Engineer: The target is a DUF2750 domain-containing protein from Cytophagales. Its site is mostly helical, mixing acidic and hydrophobic side chains, and the binder is a nanobody.

The target sequence is: MKAKKGSLNPSTVQEIPLALSKENVKWLLKDIINGQSKYTHFDFAEWCYRQMAPIIQQDIELEDIGIESDVWEVICDVDAQWELFLVNTLPHQELIRADFSQVRLPLDWFSSWYKKLEK

The starting nanobody is: DVQLVESGGGLVQPGGSLRLSCAASGRTFSVAIMGWFRQAPGKEREFIGAIAWYLDNTYYALSEKGRFTISRDNSKNTLYLQMNSLRPEDTAVYYCAAKYGGLSLSENYYDYWGQGTLVTVSS

Backbone model:
Amino acid sequence: MKAKKGSLNPSTVQEIPLALSKENVKWLLKDIINGQSKYTHFDFAEWCYRQMAPIIQQDIELEDIGIESDVWEVICDVDAQWELFLVNTLPHQELIRADFSQVRLPLDWFSSWYKKLEK
Amino acid sequence: DVQLVESGGGLVQPGGSLRLSCAASGRTFSVAIMGWFRQAPGKEREFIGAIAWYLDNTYYALSEKGRFTISRDNSKNTLYLQMNSLRPEDTAVYYCAAKYGGLSLSENYYDYWGQGTLVTVSS
């Protein structure tokens, strides 16, 4: 990993002070689905990236840190879908500005991720 | 780690179709994005498109204009590129690539690359 999306620290990104766990991911997803989250979709996507990046960069095995495979697959997909959504929906000018606080993913994507974790 | 092997390249006439395959092995189940690139003789490597692993959303470079379709078969750990209405300008070596996620779709951010498969479009 040579560079990170959102590695700039703009005033528009709010830190989510939660550890990576299935319970916390489900809680964050449910809050977004219900329209009650104080975090933007950008805040959540950045949180997913921040959880996964060290694991990838250090080639850590998931079993060594106790992360279930479904949790891992969800946070990685959130990060991937966020990037694809940005490039599919925003003009290049807005991608350069790196201010995504108003960007919203389809809510049915959050429902799909939540349902994956119920099993 | 991840190993990628492309296949399906060959000679095809203009207007024809070809489906490329990319067999993946290793930890590809946890890879977040897979993509296709191509490099024509004497040109820079060009991004074609990418697909995410769980939700099957794709992104295509504007230049391909709907002639190419990317798909995955997760049960076979295989990525596909369906190419239709082929033109001589599509002649290139085609590469699949993979990254764990969180980064730009630029080729500099893909960690794993296949060897490439040659597609020649000529009458």
């Amino acid at each position: 990993m040579k560079a990170k999306k959102g590695s700039l620290n703009p005033s528009t990104v709010q830190e989510i002070p939660l550890a990576l766990s299935k319970e916390n991911v489900k809680w964050l997803l449910k809050d977004i689905i219900n329209g009650q989250s104080k975090y933007t979709h950008f805040d959540f996507a950045e949180w997913c990236y921040r959880q996964m990046a060290p694991i990838i960069q250090q080639d850590i095995e998931l079993e060594d840190i106790g992360i279930e495979s479904d949790v891992w697959e969800v946070i990685c997909d959130v990060d991937a879908q966020w990037e694809l959504f940005l490039v599919n929906t925003l003009p290049h000018q807005e991608l350069i500005r790196a201010d995504f606080s108003q960007v919203r993913l389809p809510l049915d994507w959050f429902s799909s991720w939540y349902k994956k974790l119920e099993k | 780690d991840v190993q990628l092997v492309e296949s399906g390249g060959g000679l095809v006439q203009p207007g024809g179709s070809l489906r490329l395959s990319c067999a993946a092995s290793g930890r590809t189940f946890s890879v977040a994005i897979m993509g296709w690139f191509r490099q024509a003789p004497g040109k820079e490597r060009e991004f074609i498109g990418a697909i995410a692993w769980y939700l099957d959303n794709t992104y295509y470079a504007l230049s391909e204009k709907g002639r190419f379709t990317i798909s995955r078969d997760n049960s076979k750990n295989t990525l596909y590129l369906q190419m239709n209405s082929l033109r001589p300008e599509d002649t290139a070596v085609y590469y699949c690539a993979a990254k764990y996620g969180g980064l730009s779709l630029s080729e500099n951010y893909y960690d794993y690359w296949g060897q490439g498969t040659l597609v020649t479009v000529s009458s």

How do they meet?

Analyst: All structures and changes in binding here are predictions, not measurements. Numbering runs sequentially along each chain, without an antibody scheme. In CDR1, Arg27 pairs with the target's Glu61. CDR2 hydrogen-bonds to the target's Asp77, Gln81 and Asn88, and the CDR3 backbone to its Asp79 and Glu83. Each variant is built on the best design so far, the baseline, and compared with it.

Engineer: What happens with Ser30 to Asp and Tyr59 to Phe in the nanobody?

Analyst: That variant scores below the baseline. Ser30 grazes the target's Trp72 and Cys76, while Tyr59 rests on its Val87 and Asn88. The variant cannot be placed reliably, so contacts don't explain the drop.

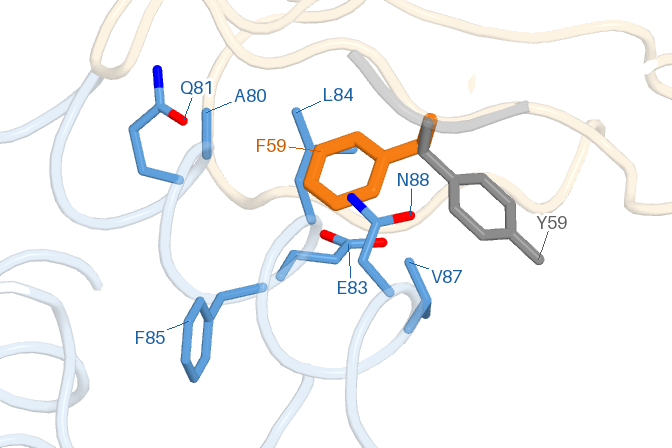
Tyr59 to Phe is overlaid on the baseline pose near the target's Val87 and Asn88, with the old side chain gray, the new one orange and target residues blue. Only one of the repeated predictions is pictured each time, with dashes for its possible hydrogen bonds; the text counts only contacts that most of the models share.

Engineer: And Phe29 to Met with Tyr109 to Arg?

Analyst: This also scores below the starting design. Phe29 only brushes the target's Glu73, and the binder's Tyr109 has no consistent partner. With the variant's position uncertain, the cause stays open.

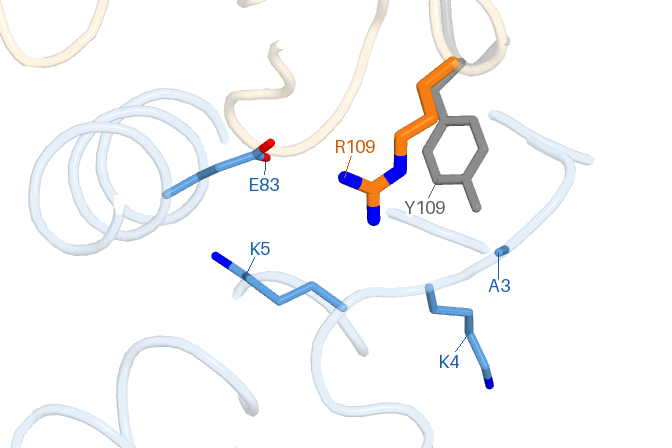
Tyr109 to Arg is overlaid on the baseline pose near the target's Ala3, Lys4, Lys5 and Glu83.

Engineer: What about Leu103 to Phe and Ser104 to Gly, in CDR3?

Analyst: The pair scores far above the baseline and is carried forward. Leu103 lies against the target's Met1, whereas Phe103 covers its Glu83, Leu86 and Val87. Gly104 keeps the backbone hydrogen bond to that glutamate, and the binder's Ile33 and Leu105 gain packing on the target's Leu84 and Val87 respectively. A broad ring plausibly suits this helical surface, though the two replacements share the credit.

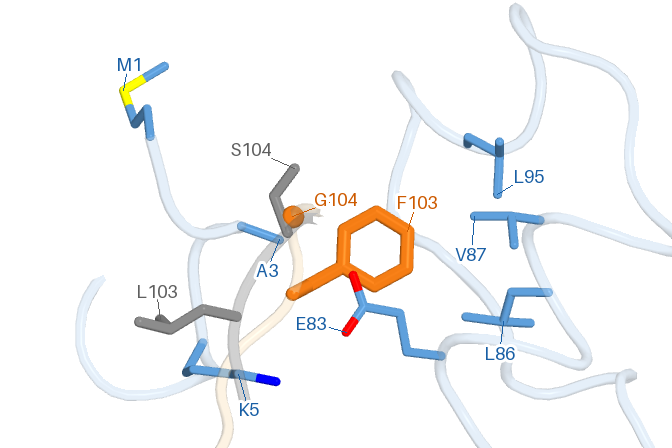
Leu103 to Phe and Ser104 to Gly appear with the target's Met1, Glu83, Leu86 and Val87.

Engineer: How about Arg27 to Lys, Asn57 to Pro, Gly102 to Tyr and Asn108 to Arg?

Analyst: Together they score far below the baseline, with no dependable pose. In the baseline, Arg27 forms a salt bridge with the target's Asp59, Asn57 and Gly102 hydrogen-bond to its Gln81 and Asp79, and Asn108 has no regular contact. Proline lacks asparagine's side-chain amide, but any of these replacements could be responsible.

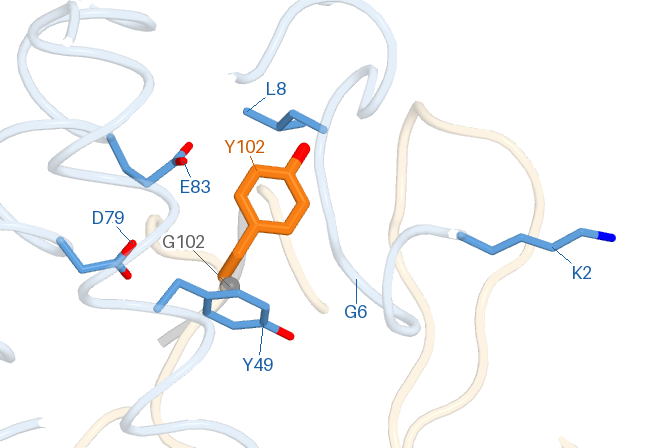
Gly102 to Tyr is shown with the target's Tyr49, Asp79 and Glu83.

Engineer: What do Gly101 to Asn and Phe103 to Asp do?

Analyst: They score below the baseline. Position 101 makes only light contact either way. Asp103 gives up the ring's packing and merely skims the target's Lys4, Lys5 and Glu83, while the binder's Lys99 loses its salt bridge to Glu83. Lost hydrophobic contact and an acid beside an acid are likely costs.

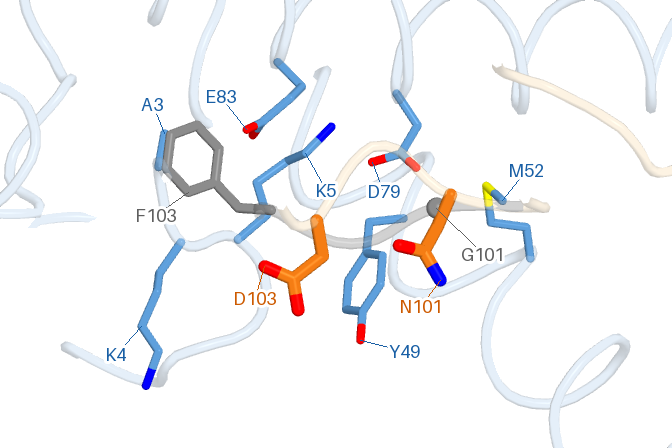
Phe103 to Asp and Gly101 to Asn appear with the target's Lys5, Met52, Asp79 and Glu83.

Engineer: And Gly101 to Phe with Gly104 to Ser?

Analyst: That scores far below the baseline. Gly101 sits lightly by the target's Tyr49, Met52 and Asp79, and Gly104 bonds to its Glu83. The larger residues might crowd or reshape the loop, but no trustworthy pose supports that guess.

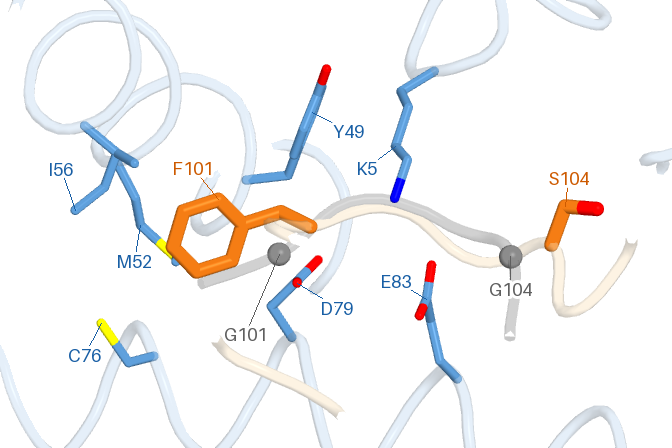
Gly101 to Phe and Gly104 to Ser appear with the target's Tyr49, Met52, Asp79 and Glu83.

Engineer: What about Tyr100 to Arg and Phe103 to Leu?

Analyst: Again the variant scores far below the baseline, and its placement is uncertain. It removes both the ring lying on the target's Ile56 and the ring on its Leu86 and Val87, so their effects can't be separated.

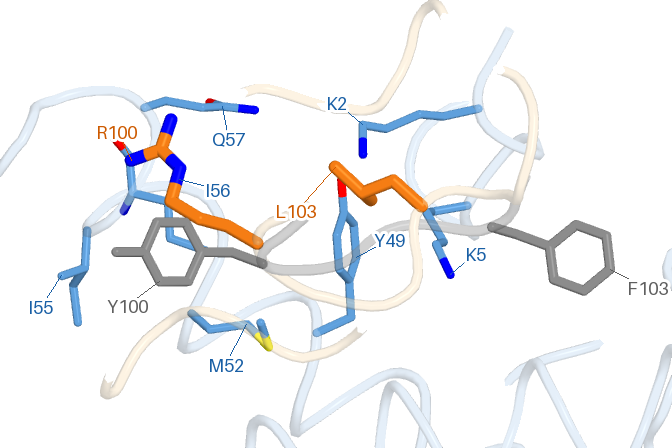
Phe103 to Leu and Tyr100 to Arg are overlaid on the baseline pose near the target's Lys5, Tyr49 and Ile56.

Engineer: How do Arg27 to Ile and Tyr109 to Ile fare?

Analyst: They score far below the baseline. Isoleucine cannot reproduce Arg27's salt bridge to the target's Asp59, while Tyr109 has only a glancing contact with its Ala3 to lose. The missing charge may matter, but the new contacts are unresolved.

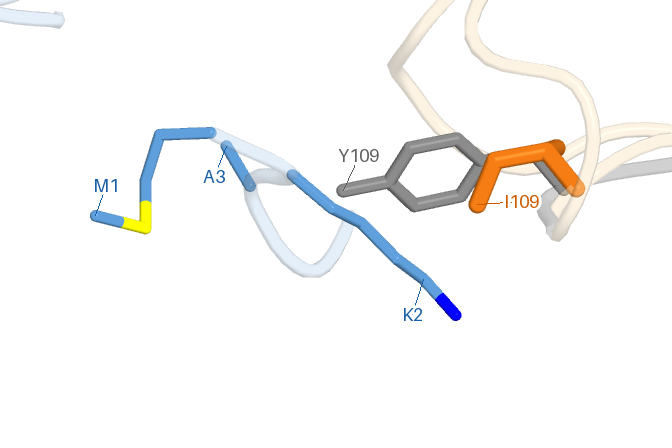
Tyr109 to Ile is shown with the target's Met1, Lys2 and Ala3.

Engineer: And Ala32 to Lys with Gly101 to Leu?

Analyst: This scores above the baseline and takes its place. Both old residues hardly reach the target. Lys32, in CDR1, forms salt bridges with the target's Asp79 and Glu83, and Leu101 packs against its Tyr49, Ala53, Ile56 and Gln57. These gains seem to outweigh losses that include backbone hydrogen bonds from the binder's Tyr54 and Gly102.

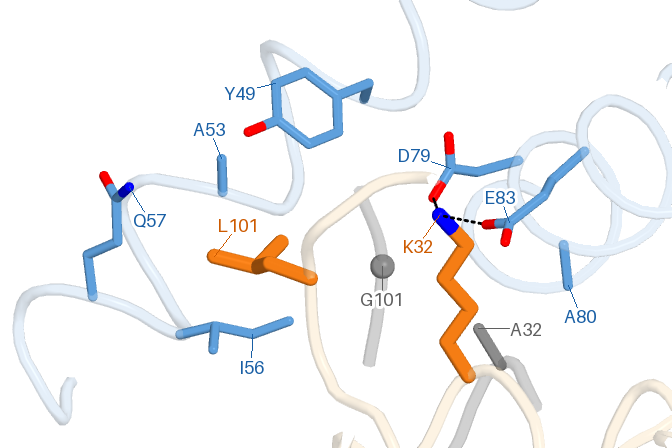
Gly101 to Leu and Ala32 to Lys appear with the target's Tyr49, Ile56, Asp79 and Glu83.

Engineer: What comes of Phe29 to Ile and Lys99 to His?

Analyst: The result scores far below the baseline. Ile29 preserves the packing and backbone bond with the target's Trp72, but His99 loses the salt bridge to its Glu83. Histidine is shorter and mostly neutral, making it the likelier cause. The binder's Ser30 and Leu101 also stop packing against the target's Ile56.

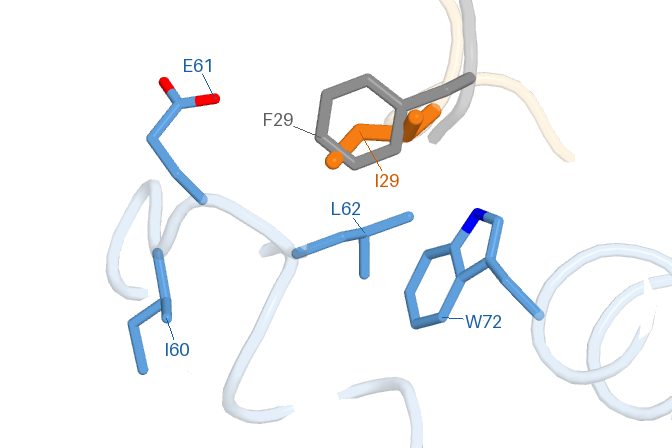
Phe29 to Ile is shown with the target's Glu61, Leu62 and Trp72.

Engineer: What about Ser30 to Ile and Asn108 to Glu?

Analyst: They score above the baseline, and both stay. Ile30 meets the target's Ile56 as serine does, but offers a more hydrophobic surface. Glu108 just reaches the target's Lys2, perhaps adding weak attraction. Elsewhere, Phe103 and Leu105 gain packing on the target's Leu95 and Leu84, and Arg27 trades its Asp59 bridge for a bond to the target's backbone, so the cause is hard to pinpoint.

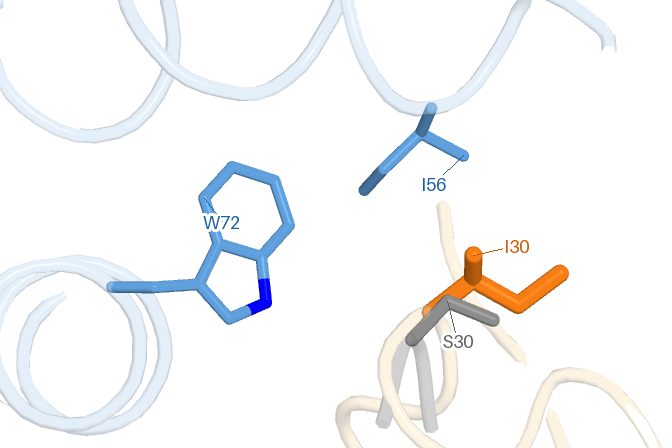
Ser30 to Ile is shown with the target's Ile56 and Trp72.

Engineer: And Tyr54 to Ile with Tyr109 to Leu?

Analyst: That pair scores below the baseline. In CDR2, Tyr54 lies on the target's Glu73, Cys76 and Asp77. Ile54 leaves Cys76, reaches the target's Val74 and Lys116, and adds a backbone bond to Asp77. Leu109 stays against the target's Lys2. The binder's Trp53 gains contacts while Leu55 loses some, leaving no clear explanation.

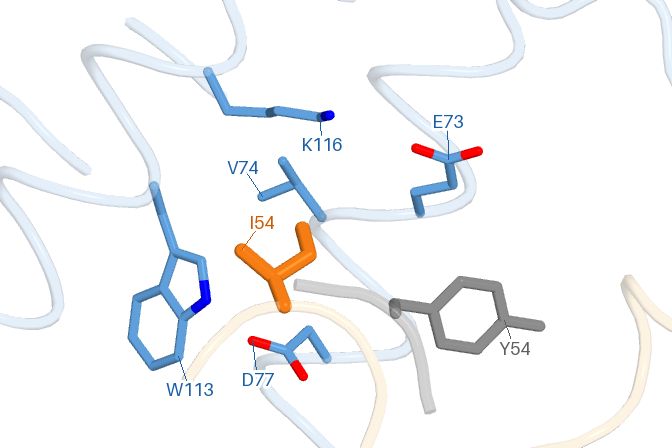
Tyr54 to Ile is shown near the target's Glu73, Asp77 and Lys116, with the old binder overlaid on the new pose.

Engineer: How about Ala52 to Gly, Tyr54 to Gly, Tyr100 to Arg and Phe103 to Leu?

Analyst: The combination scores below the baseline. Gly52 loses alanine's packing on the target's Gln81, and Gly54 has no stable contact. Arg100 still lies on the target's Ile56. Leu103 meets the target's Glu83 and Phe100 but misses its Leu86 and Leu95. Thinner packing in both loops may be responsible.

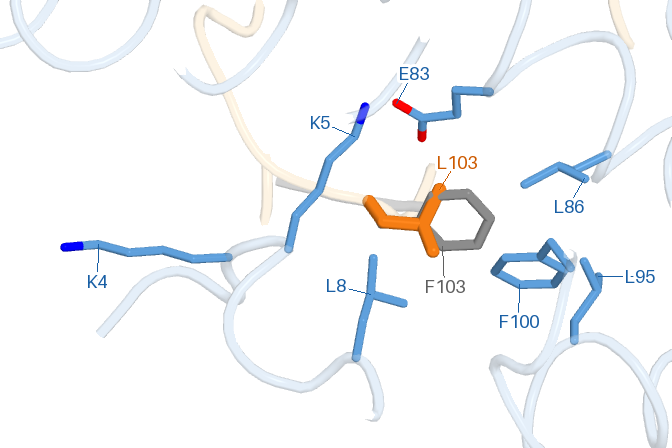
Phe103 to Leu is shown with the target's Glu83, Leu86, Leu95 and Phe100.

Engineer: What do Trp53 to Gln and Tyr54 to Gly do?

Analyst: They score about level with the baseline, which stays. Trp53 has no lasting contact, and Gln53 only grazes the target's Asp77. Gly54 exchanges ring packing for a backbone bond to that aspartate, while Leu55 and Asn57 gain contact with the target's Trp109. Gains and losses apparently balance.

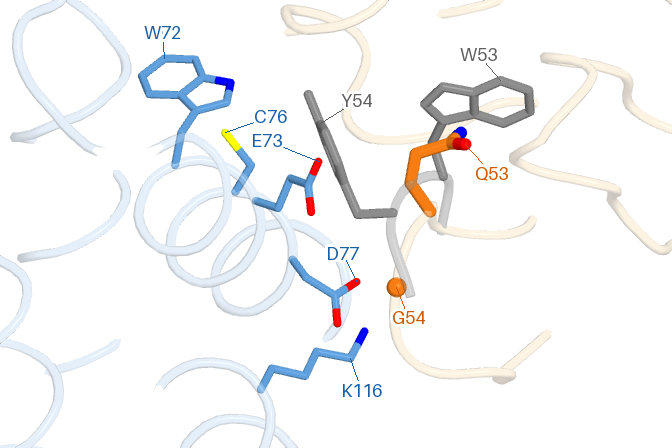
Tyr54 to Gly and Trp53 to Gln appear with the target's Glu73, Cys76 and Asp77.

Engineer: And Met34 to Ser, Tyr54 to Gly, Tyr100 to Lys and Tyr109 to Asp?

Analyst: This variant scores above the baseline and succeeds it. Gly54 again bonds to the target's Asp77, and Lys100 keeps the contact with its Ile56, presumably through lysine's hydrocarbon stem. Asp109 touches the target's Lys2 less than tyrosine does, and position 34 stays out of contact. Arg27 regains its bridge to the target's Asp59. No single replacement can claim the gain.

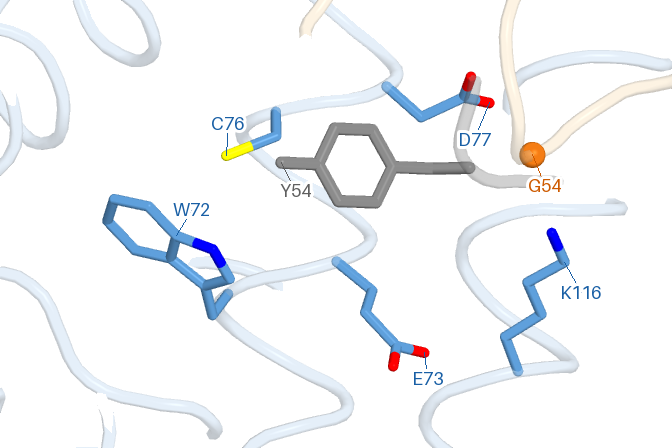
Tyr54 to Gly is shown with the target's Glu73, Cys76 and Asp77.

Engineer: What about Lys99 to His and Leu105 to Met?

Analyst: They score below the baseline. His99 swaps the salt bridge with the target's Glu83 for a hydrogen bond to its Lys2. Leu105 skims the target's Leu84 and Val87, whereas Met105 settles on its Met1. Both His99 variants lose that bridge and fall, suggesting it matters, though neither isolates it.

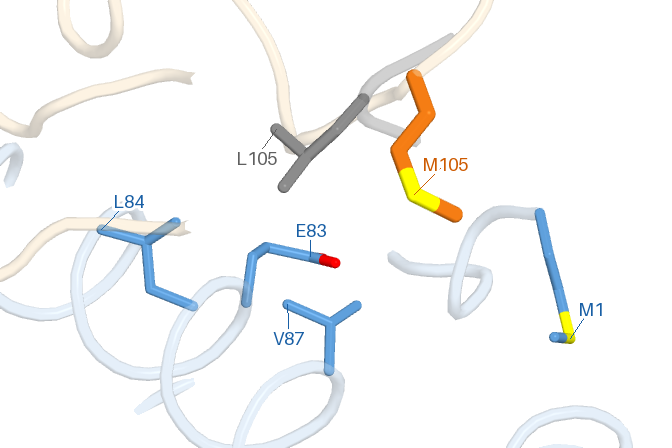
Leu105 to Met is shown with the target's Met1, Glu83, Leu84 and Val87.

Engineer: Which design is best overall?

Analyst: The current baseline, which scores far above the start and has a confidently predicted interface. It carries Ile30, Lys32, Ser34, Gly54, Lys100, Leu101, Phe103, Gly104, Glu108 and Asp109.

Its sequence is: DVQLVESGGGLVQPGGSLRLSCAASGRTFIVKISGWFRQAPGKEREFIGAIAWGLDNTYYALSEKGRFTISRDNSKNTLYLQMNSLRPEDTAVYYCAAKKLGFGLSEEDYDYWGQGTLVTVSS

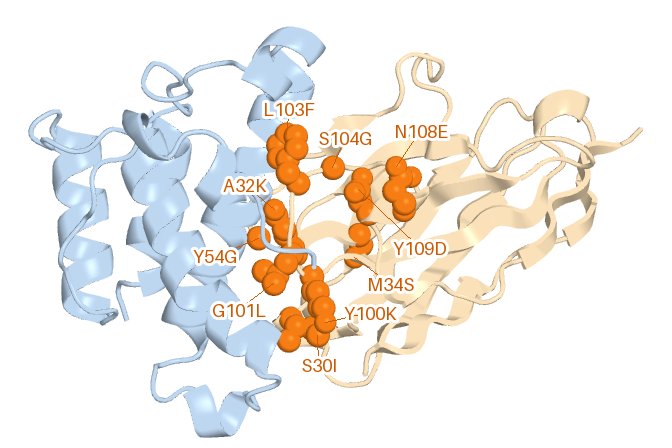
The whole final complex shows the target in pale blue and the binder in pale orange, with side chains that differ from the start as orange spheres.

Engineer: So what does this target want from a binder?

Analyst: The predictions favor long, positive side chains facing its acids: Lys32 and Lys99 at the target's Asp79 and Glu83 patch, and Arg27 at its Asp59 and Glu61. They also favor hydrophobic cover, with Ile30 and Leu101 around the target's Ile56, and Phe103, followed by Gly104, over its Leu86 and Val87. In CDR2, Leu55 and Asn57 hold the target's Gln81 and Trp109, while position 54 can manage with a backbone bond and no ring.

They disfavor variants that replace Arg27, put histidine at 99, or shrink Phe103 to leucine or aspartate. Because the replacements all come in combinations, each preference remains an inference about predicted binding.